Designing a minibinder against a bacterial cupin domain protein

The site on this bacterial cupin domain protein posed a problem of mixed chemistry. Its strands offered nonpolar side chains, while histidines and charges of both signs lay among them and in the surrounding loops. A binder had to cover the greasy surface without stranding polar groups, which pay a price whenever they lose water and find no new partner.

Target sequence: MSIPHAAAGVAANLQSPDELLPEAETFVLVKNESFEAIRMAVRKDCEVCHNHHVPGPITIQCLKGCVALTAYGETHSLKSNQWTFLPGGVPHTINGVEDSLVLLTIIFREGKGARHDNVGY

Starting sequence of the 93-residue minibinder: LNVEDANEKDLIELLEEYVKTDDEKIEKKILKIGRKAVKKREEIRKVAKKELEKLDKKYADDDEKAAAVMRMHAVVMNAIQEAARKEKYELNQ

In silico complex, binder last:
């Protein structure tokens, strides 16, 4: 069964009203040909990504709590309602400064059309 | 049974299998290993970190699988951290 987790054009809750932050889980909000969006939980004092990278650009929004983002050799906090992005291929590390929720959007490269490139020249 | 007392080798195999298949049943097995990591918890954390870094390099040019590795970083590390918190709470009681 092919499953988009969110319906296109329909509002989705990023946090349930009764969801307790220390118990929050990570789930895929949507995954399609163009991008994947993840509501990611990050536990306090937990390094959930260490020097990780993806080929396409990403955006990172802190929804609740605070995470430390390390990229380009520098570490900056990302507090609730703060947002940033990284180009494709940039290594990054995400640490929980406190129990946090993050909306992570991963943009897939047009290279997903490599089959189309072969056909389309 | 092996599901209840996972070892480092099982975790390594399950991590790559998850990245290849995106199989929710495998994710649940990985979660169980992280949540039950009572003995040698820091060794299991190091093994998971090392394997995930290997998978990150292996699938660096595959957009969908790289995203799966990123998701599994969060799933595994959070699960191990949850076990550490529960152990600390129980010792203080």
């Amino acid at each position: 069964m092919s499953i988009p987790h969110a319906a296109a054009g329909v509002a989705a809750n990023l946090q349930s009203p009764d969801e307790l932050l220390p118990e929050a889980e990570t789930f895929v909000l949507v995954k399609n040909e163009s991008f994947e969006a993840i509501r990611m939980a990050v536990r306090k004092d937990c390094e959930v990504c260490h020097n990780h990278h993806v080929p396409g650009p990403i955006t990172i929004q802190c929804l609740k709590g605070c995470v430390a983002l390390t990229a380009y050799g520098e570490t900056h906090s990302l507090k609730s309602n703060q947002w940033t992005f990284l180009p494709g291929g940039v290594p990054h590390t995400i640490n929980g400064v406190e129990d946090s929720l993050v909306l992570l959007t991963i943009i897939f490269r047009e290279g997903k059309g490599a089959r189309h490139d072969n056909v389309g020249y | 049974l092996n599901v209840e007392d996972a070892n480092e080798k099982d975790l390594i195999e399950l991590l790559e299998e998850y990245v290849k298949t995106d199989d929710e049943k495998i994710e649940k097995k990985i979660l169980k290993i992280g949540r039950k990591a009572v003995k040698k918890r820091e060794e299991i954390r190091k093994v998971a970190k090392k394997e995930l870094e290997k998978l990150d390099k292996k699938y660096a040019d595959d957009d969908e699988k790289a995203a799966a590795v990123m998701r599994m970083h969060a799933v595994v590390m959070n699960a191990i951290q949850e076990a550490a918190r529960k152990e600390k709470y129980e010792l203080n009681q």

Nothing was measured at the bench; all structures and effects on binding were computed predictions.

In the starting model, the binder's helix 4 supplied most of the interface. Its Met70 lay against target Cys49, His52, His92 and Leu104, and its Ala74 against target Met40 and Val48, with salt bridges and hydrogen bonds around them. Helices 2 and 3 and the binder's loops added mostly polar contacts. A script chose the substitutions, and each candidate was compared with its parent, the best design up to that point.

1. Changing methionine 77 to serine, in helix 4, was predicted to impair binding. Both side chains only grazed target Cys46, Glu47 and Val48. Elsewhere, binder Glu82 lost its packing and salt bridge with target Arg43, and binder Asp56 lost a hydrogen bond to target His53. Serine is small and a poor helix former, so it may have unsettled the main binding helix. The parent was kept.

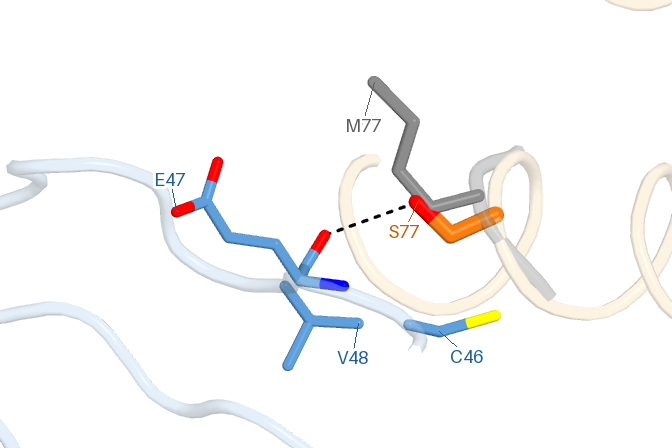
Methionine 77 to serine, with the old side chain in gray, the new one in orange, and target Cys46, Glu47 and Val48 in blue. Each close-up shows one of several predicted models, with close polar atoms joined by dashes; the text follows the consensus of the predictions, so the two can differ.

2. The substitution of aspartate 22 to tryptophan, in a loop, impaired predicted binding and was dropped. Asp22 had formed a salt bridge with target Lys31, which a bulky, uncharged ring could not reproduce. That loss was a plausible cause, although the candidate could not be placed reliably on the target, leaving its new contacts unknown.

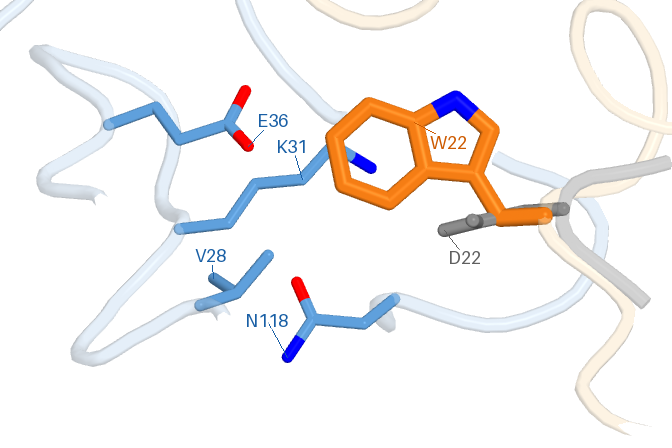
Aspartate 22 to tryptophan, shown with target Val28, Lys31, Glu36 and Asn118.

3. Taking aspartate 62 to proline, in the loop before helix 4, was predicted to impair binding severely. Asp62 had only brushed target Pro55 and Arg109, but its binder neighbors Asp61 and Asp63 both formed salt bridges with Arg109. Proline restricts the backbone and lacks an amide hydrogen, so it may have distorted this segment, though no dependable bound structure emerged to show it. The parent stayed.

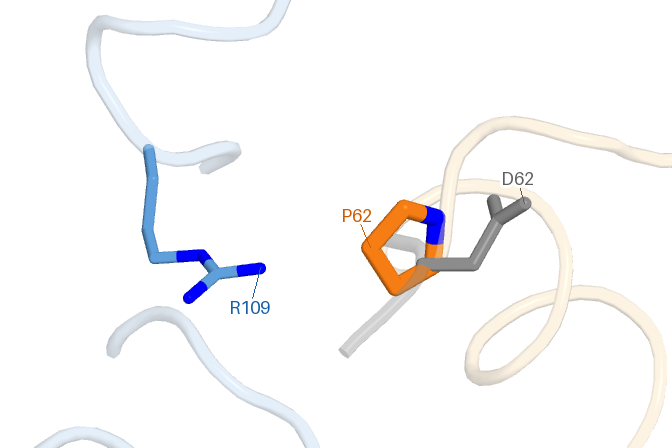
Aspartate 62 to proline, shown with target Arg109.

4. Shortening isoleucine 26 to valine, in helix 2, was predicted to improve binding. Neither residue made lasting contact with the target, and binder Asp56 actually lost its hydrogen bond to target His53. The contacts therefore did not explain the gain; an adjustment of the binder's own packing was one possibility. Val26 was carried forward.

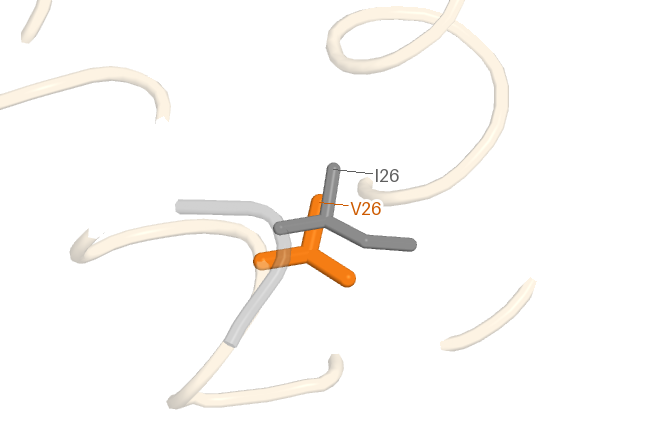
Isoleucine 26 to valine, with no target residue near enough to draw.

5. This candidate combined aspartate 62 to glutamate with glutamate 82 to leucine, and the pair greatly impaired predicted binding. In the parent, loop residue Asp62 had skimmed target Pro55 and Arg109, while Glu82 in helix 4 had formed a salt bridge with target Arg43. Leucine could not supply that charge, which made it a reasonable suspect. However, the modelled complex was unreliable, and this candidate could not separate the two effects. Both substitutions were discarded.

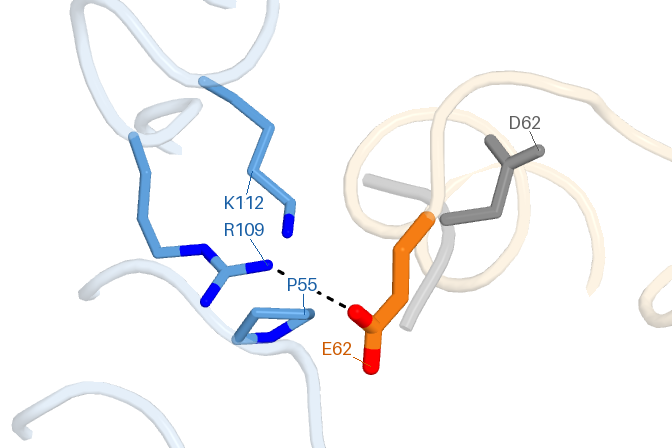
Aspartate 62 to glutamate, shown with target Pro55, Arg109 and Lys112.

6. Converting arginine 71 to valine, in helix 4, was predicted to impair binding. Arg71 had rested against target Val28 and Ile38 and formed a salt bridge with Glu36, despite the nearby positive charge of Lys31. Valine touched only Ile38, and a new contact between binder Met70 and target Met40 did not compensate. Arginine probably suited this spot because its long stem covered nonpolar surface while its tip reached an acid. It remained in the parent.

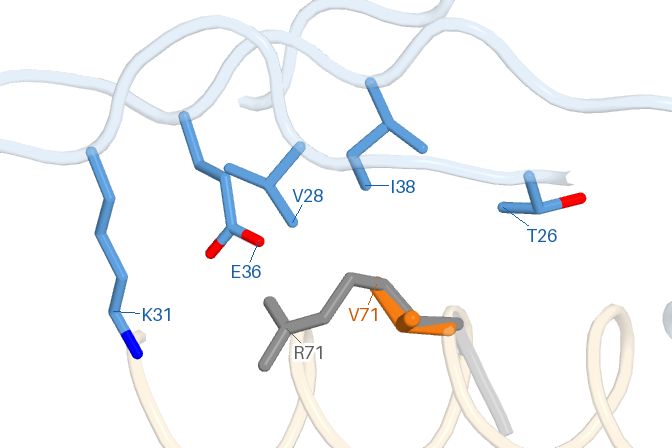
Arginine 71 to valine, shown with target Thr26, Val28, Lys31, Glu36 and Ile38.

7. Changing aspartate 62 to asparagine left predicted binding about the same, so the parent was retained. Asparagine made the same glancing contacts with target Pro55 and Arg109. Because it kept aspartate's shape without its charge, the result suggested that the charge was dispensable, and that proline had done its damage through the loop's backbone.

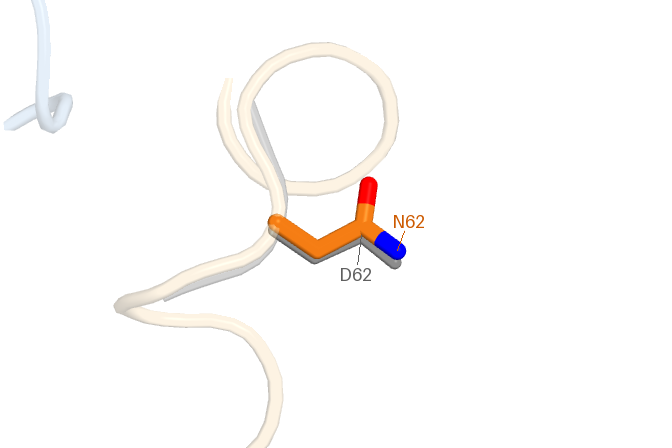
Aspartate 62 to asparagine, with no target residue close enough to appear.

8. A candidate with aspartate 22 to tyrosine was predicted to impair binding and was set aside. The salt bridge to target Lys31 became a hydrogen bond. Binder Arg71 was no longer near that lysine but lost its salt bridge with target Glu36, while binder Glu64 gained contacts with target Phe108, Gly113 and the Ala114 backbone. Together with the tryptophan result, this suggested that a small acid suited the position better than an aromatic ring.

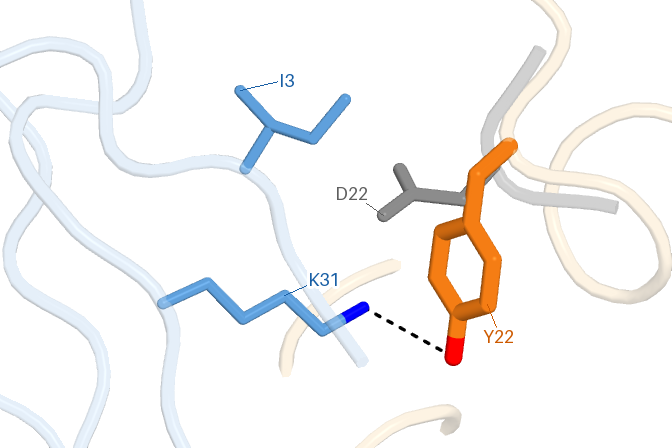
Aspartate 22 to tyrosine, shown with target Ile3 and Lys31.

9. The substitution of aspartate 56 to glutamine, in helix 3, improved predicted binding. Aspartate had packed against target His52 and hydrogen-bonded to it. Glutamine kept the packing and formed hydrogen bonds with the side chain and backbone of target His53. New bonds were not necessarily the cause, since the substitution also removed a negative charge that may have been costly to shield from water. This candidate became the parent.

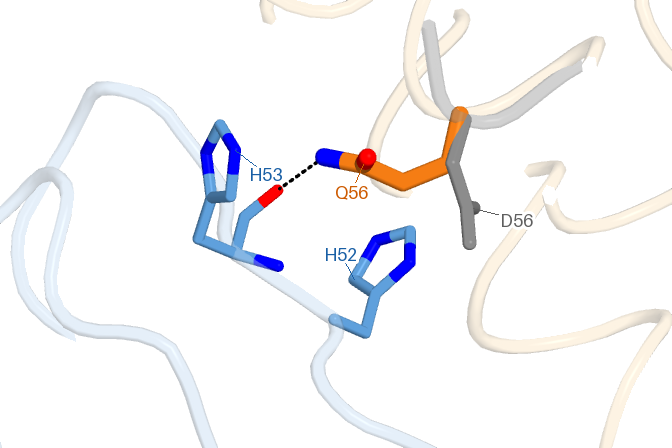
Aspartate 56 to glutamine, shown with target His52 and His53.

10. Changing glutamate 82 to asparagine, in helix 4, was predicted to impair binding sharply. The salt bridge with target Arg43 gave way to a hydrogen bond. Binder Glu64 also lost a salt bridge with target Lys31 while gaining contact with Phe108. A shorter, neutral side chain appeared to be a poor partner for Arg43, consistent with the earlier candidate that carried leucine here. Glu82 was kept.

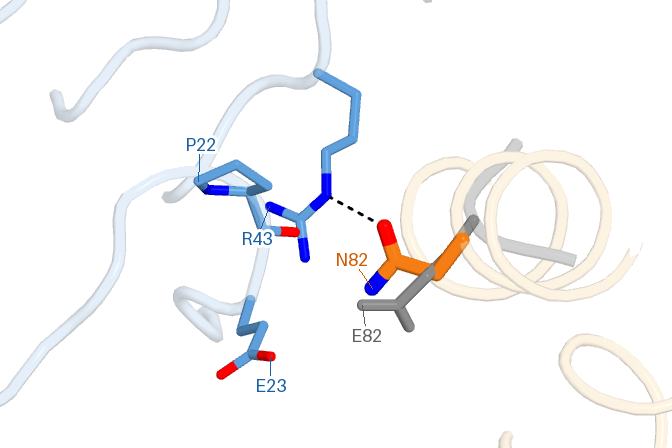
Glutamate 82 to asparagine, shown with target Pro22, Glu23 and Arg43.

11. Switching methionine 70 to isoleucine, in helix 4, made little difference to predicted binding. Both residues lay against target His52 and Leu104, and isoleucine traded the contact with His92 for one with Val54. The patch seemed to accept either a flexible or a branched nonpolar side chain of this size. The parent retained methionine.

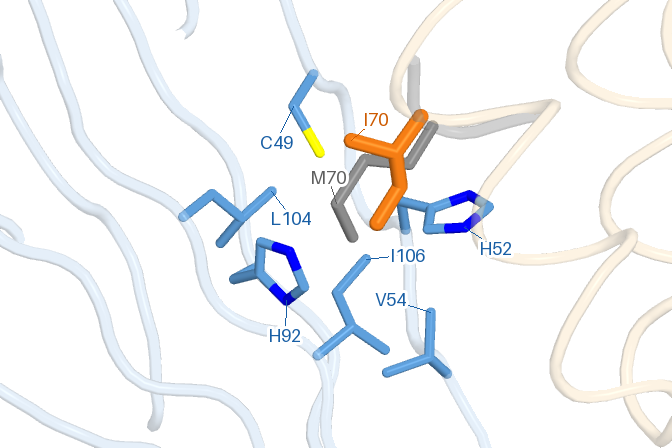
Methionine 70 to isoleucine, shown with target Cys49, His52, Val54, His92, Leu104 and Ile106.

12. This candidate paired methionine 72 to alanine with methionine 77 to phenylalanine, both in helix 4, and was predicted to improve binding. Position 72 had no persistent target contact before or after, and Phe77, like methionine, only skirted target Cys46 and Glu47. Binder Met70 gained contact with target Met40, but binder Lys49 lost its salt bridge with target Glu47, and binder Val75 its contact with target Thr26. These mixed changes gave no clear explanation, and neither substitution could be credited alone. Both were carried forward.

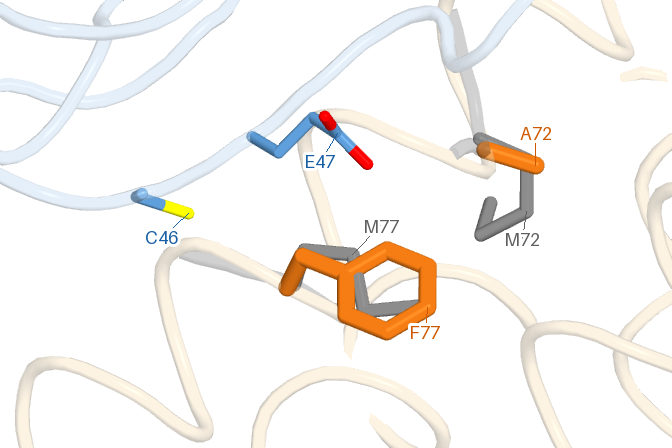
Methionine 77 to phenylalanine and methionine 72 to alanine, shown with target Cys46 and Glu47.

13. Changing valine 76 to leucine, in helix 4, improved predicted binding. Neither side chain engaged the target consistently, but the salt bridge between binder Lys49 and target Glu47 returned. Leucine favors a helix more than beta-branched valine does, so the benefit may have come indirectly, through a steadier or better-packed binder. Leu76 joined the parent.

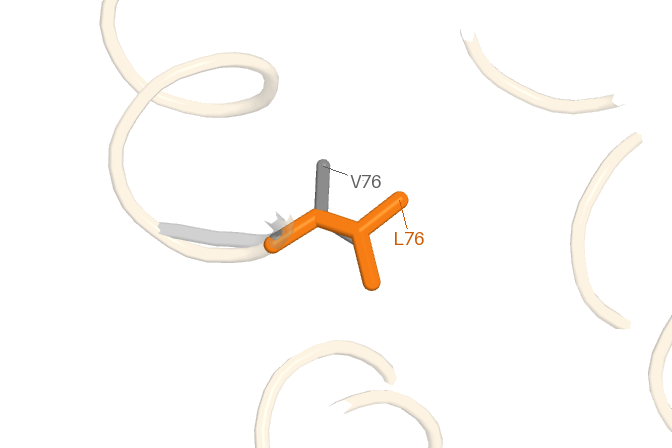
Valine 76 to leucine, with no target residue within drawing range.

14. With glutamine 56 to arginine, predicted binding was essentially unchanged. Arginine still leaned on target His52, but it gave up the hydrogen bonds to His52 and His53 and bonded to the backbone of target Asn51 instead. This target loop apparently accommodated more than one arrangement of polar partners. Gln56 stayed.

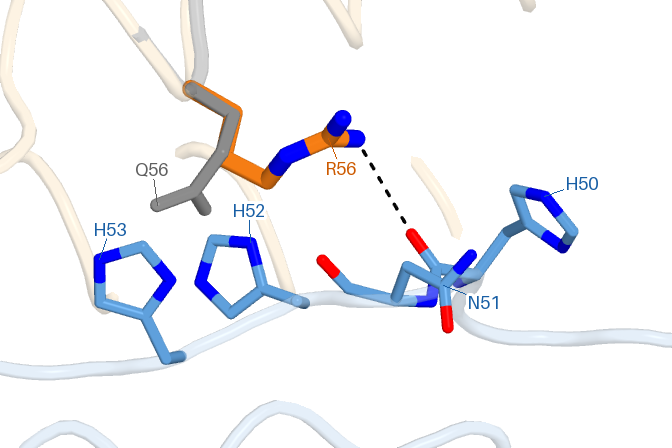
Glutamine 56 to arginine, shown with target His50, Asn51, His52 and His53.

15. Lengthening aspartate 61 to glutamate, in the loop before helix 4, had no appreciable effect on predicted binding. Each acid formed a salt bridge with target Arg109 and hydrogen-bonded to it through the binder's backbone. The flexible arginine could presumably absorb the extra length. The substitution was not adopted.

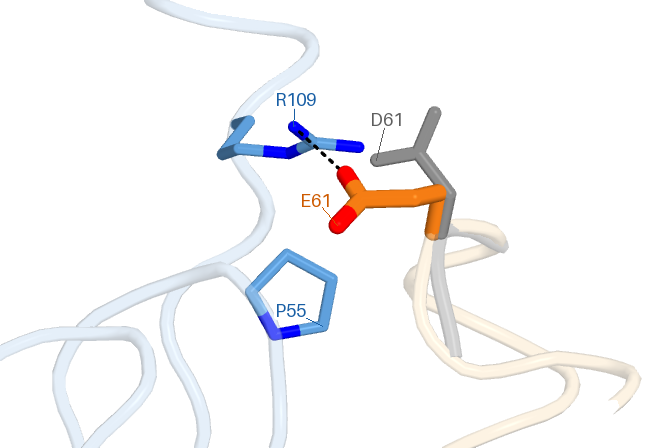
Aspartate 61 to glutamate, shown with target Pro55 and Arg109.

16. Methionine 70 to isoleucine came up again, now in the newer parent, and was about neutral for predicted binding. Isoleucine kept contact with target His52 and Leu104 but not Met40 or His92, and binder Ala74 lost its packing against target Val48. The contacts did not explain why these losses cost so little, unless covering His52 and Leu104 was the position's main job. Met70 was retained.

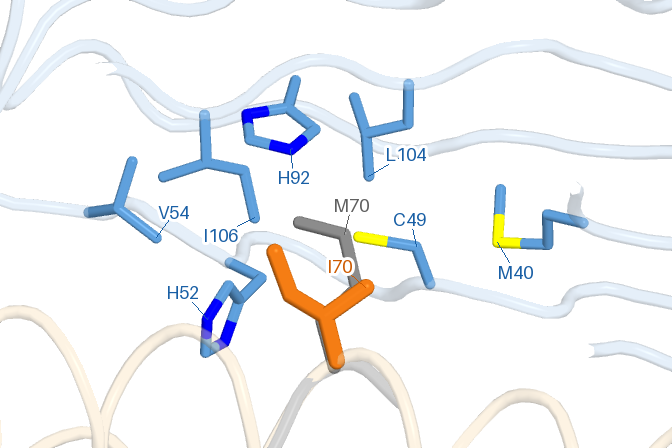
Methionine 70 to isoleucine, shown with target Met40, Cys49, His52, Val54, His92, Leu104 and Ile106.

17. The substitution of leucine 31 to glutamine, in helix 2, left predicted binding roughly where it was. Leucine had made no stable target contact, and glutamine just reached target Glu25. Binder Glu24 gained a hydrogen bond to target Ser2, and binder Glu82 settled against target Arg43. These additions brought no evident benefit, and the parent stood.

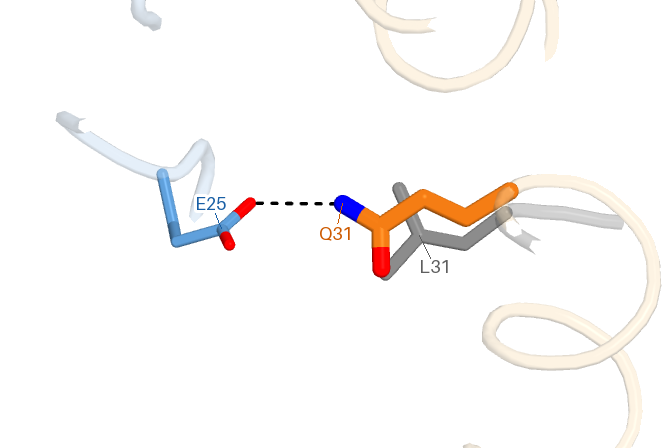
Leucine 31 to glutamine, shown with target Glu25.

18. Trimming glutamine 56 to serine was predicted neither to improve nor to impair binding appreciably. Serine kept a hydrogen bond to target His52 but lost the packing there and the bonds to His53, while binder His73 gained contact with target His50. Since glutamine, arginine and serine fared alike, the earlier gain at position 56 more likely came from removing aspartate than from bonding to His53. The parent kept glutamine.

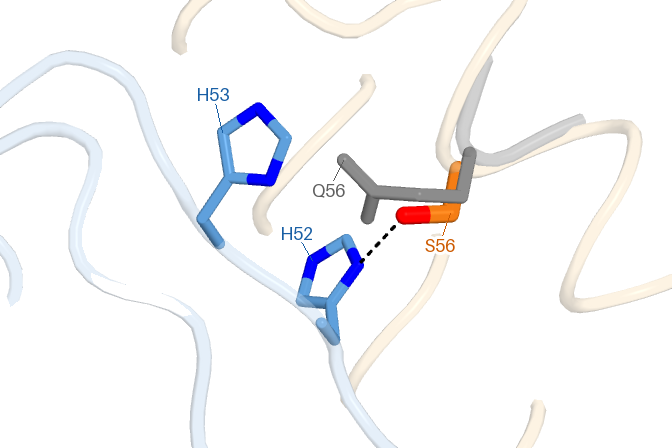
Glutamine 56 to serine, shown with target His52 and His53.

The best design overall was candidate 13, which was predicted to bind far better than the starting design and had a confidently modelled interface. It carried isoleucine 26 to valine, aspartate 56 to glutamine, methionine 72 to alanine, valine 76 to leucine and methionine 77 to phenylalanine.

Final sequence: LNVEDANEKDLIELLEEYVKTDDEKVEKKILKIGRKAVKKREEIRKVAKKELEKLQKKYADDDEKAAAVMRAHAVLFNAIQEAARKEKYELNQ

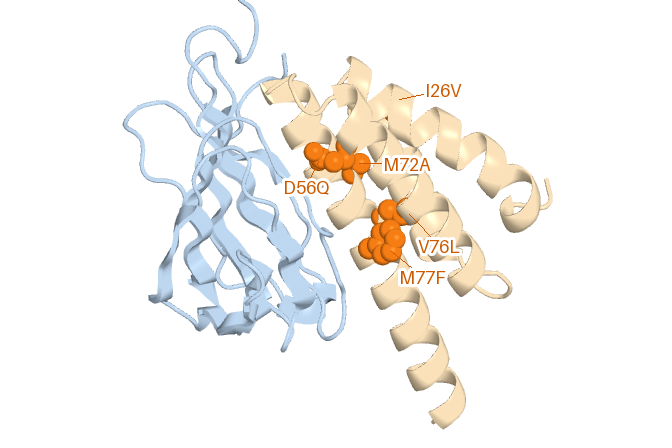
The whole final complex, with the target in pale blue, the binder in pale orange, and side chains that differ from the start as orange spheres.

For this target, the predictions favored a helix with a nonpolar center and matched charges around it. At the center, binder position 70 accepted methionine or isoleucine against target His52 and Leu104. Around it, the preferred residues were glutamate at 82 facing target Arg43, aspartate at 22 facing target Lys31, and arginine at 71 reaching across target Val28 and Ile38 to Glu36. Either acid served at 61, opposite target Arg109. Position 56, beside target His52, did well with neutral polar or positive side chains and less well with aspartate. Other binder residues, including Asp63, Glu64, His73, Ala74, Asn78, Gln81 and Arg85, also carried the final interface, but their preferences went untested.

The predictions also favored residues with little or no direct target contact: valine at 26, leucine at 76, and alanine at 72 together with phenylalanine at 77. They argued against serine at 77, aromatic rings at 22 and valine at 71, and most strongly against proline at 62 or the loss of the acid at 82.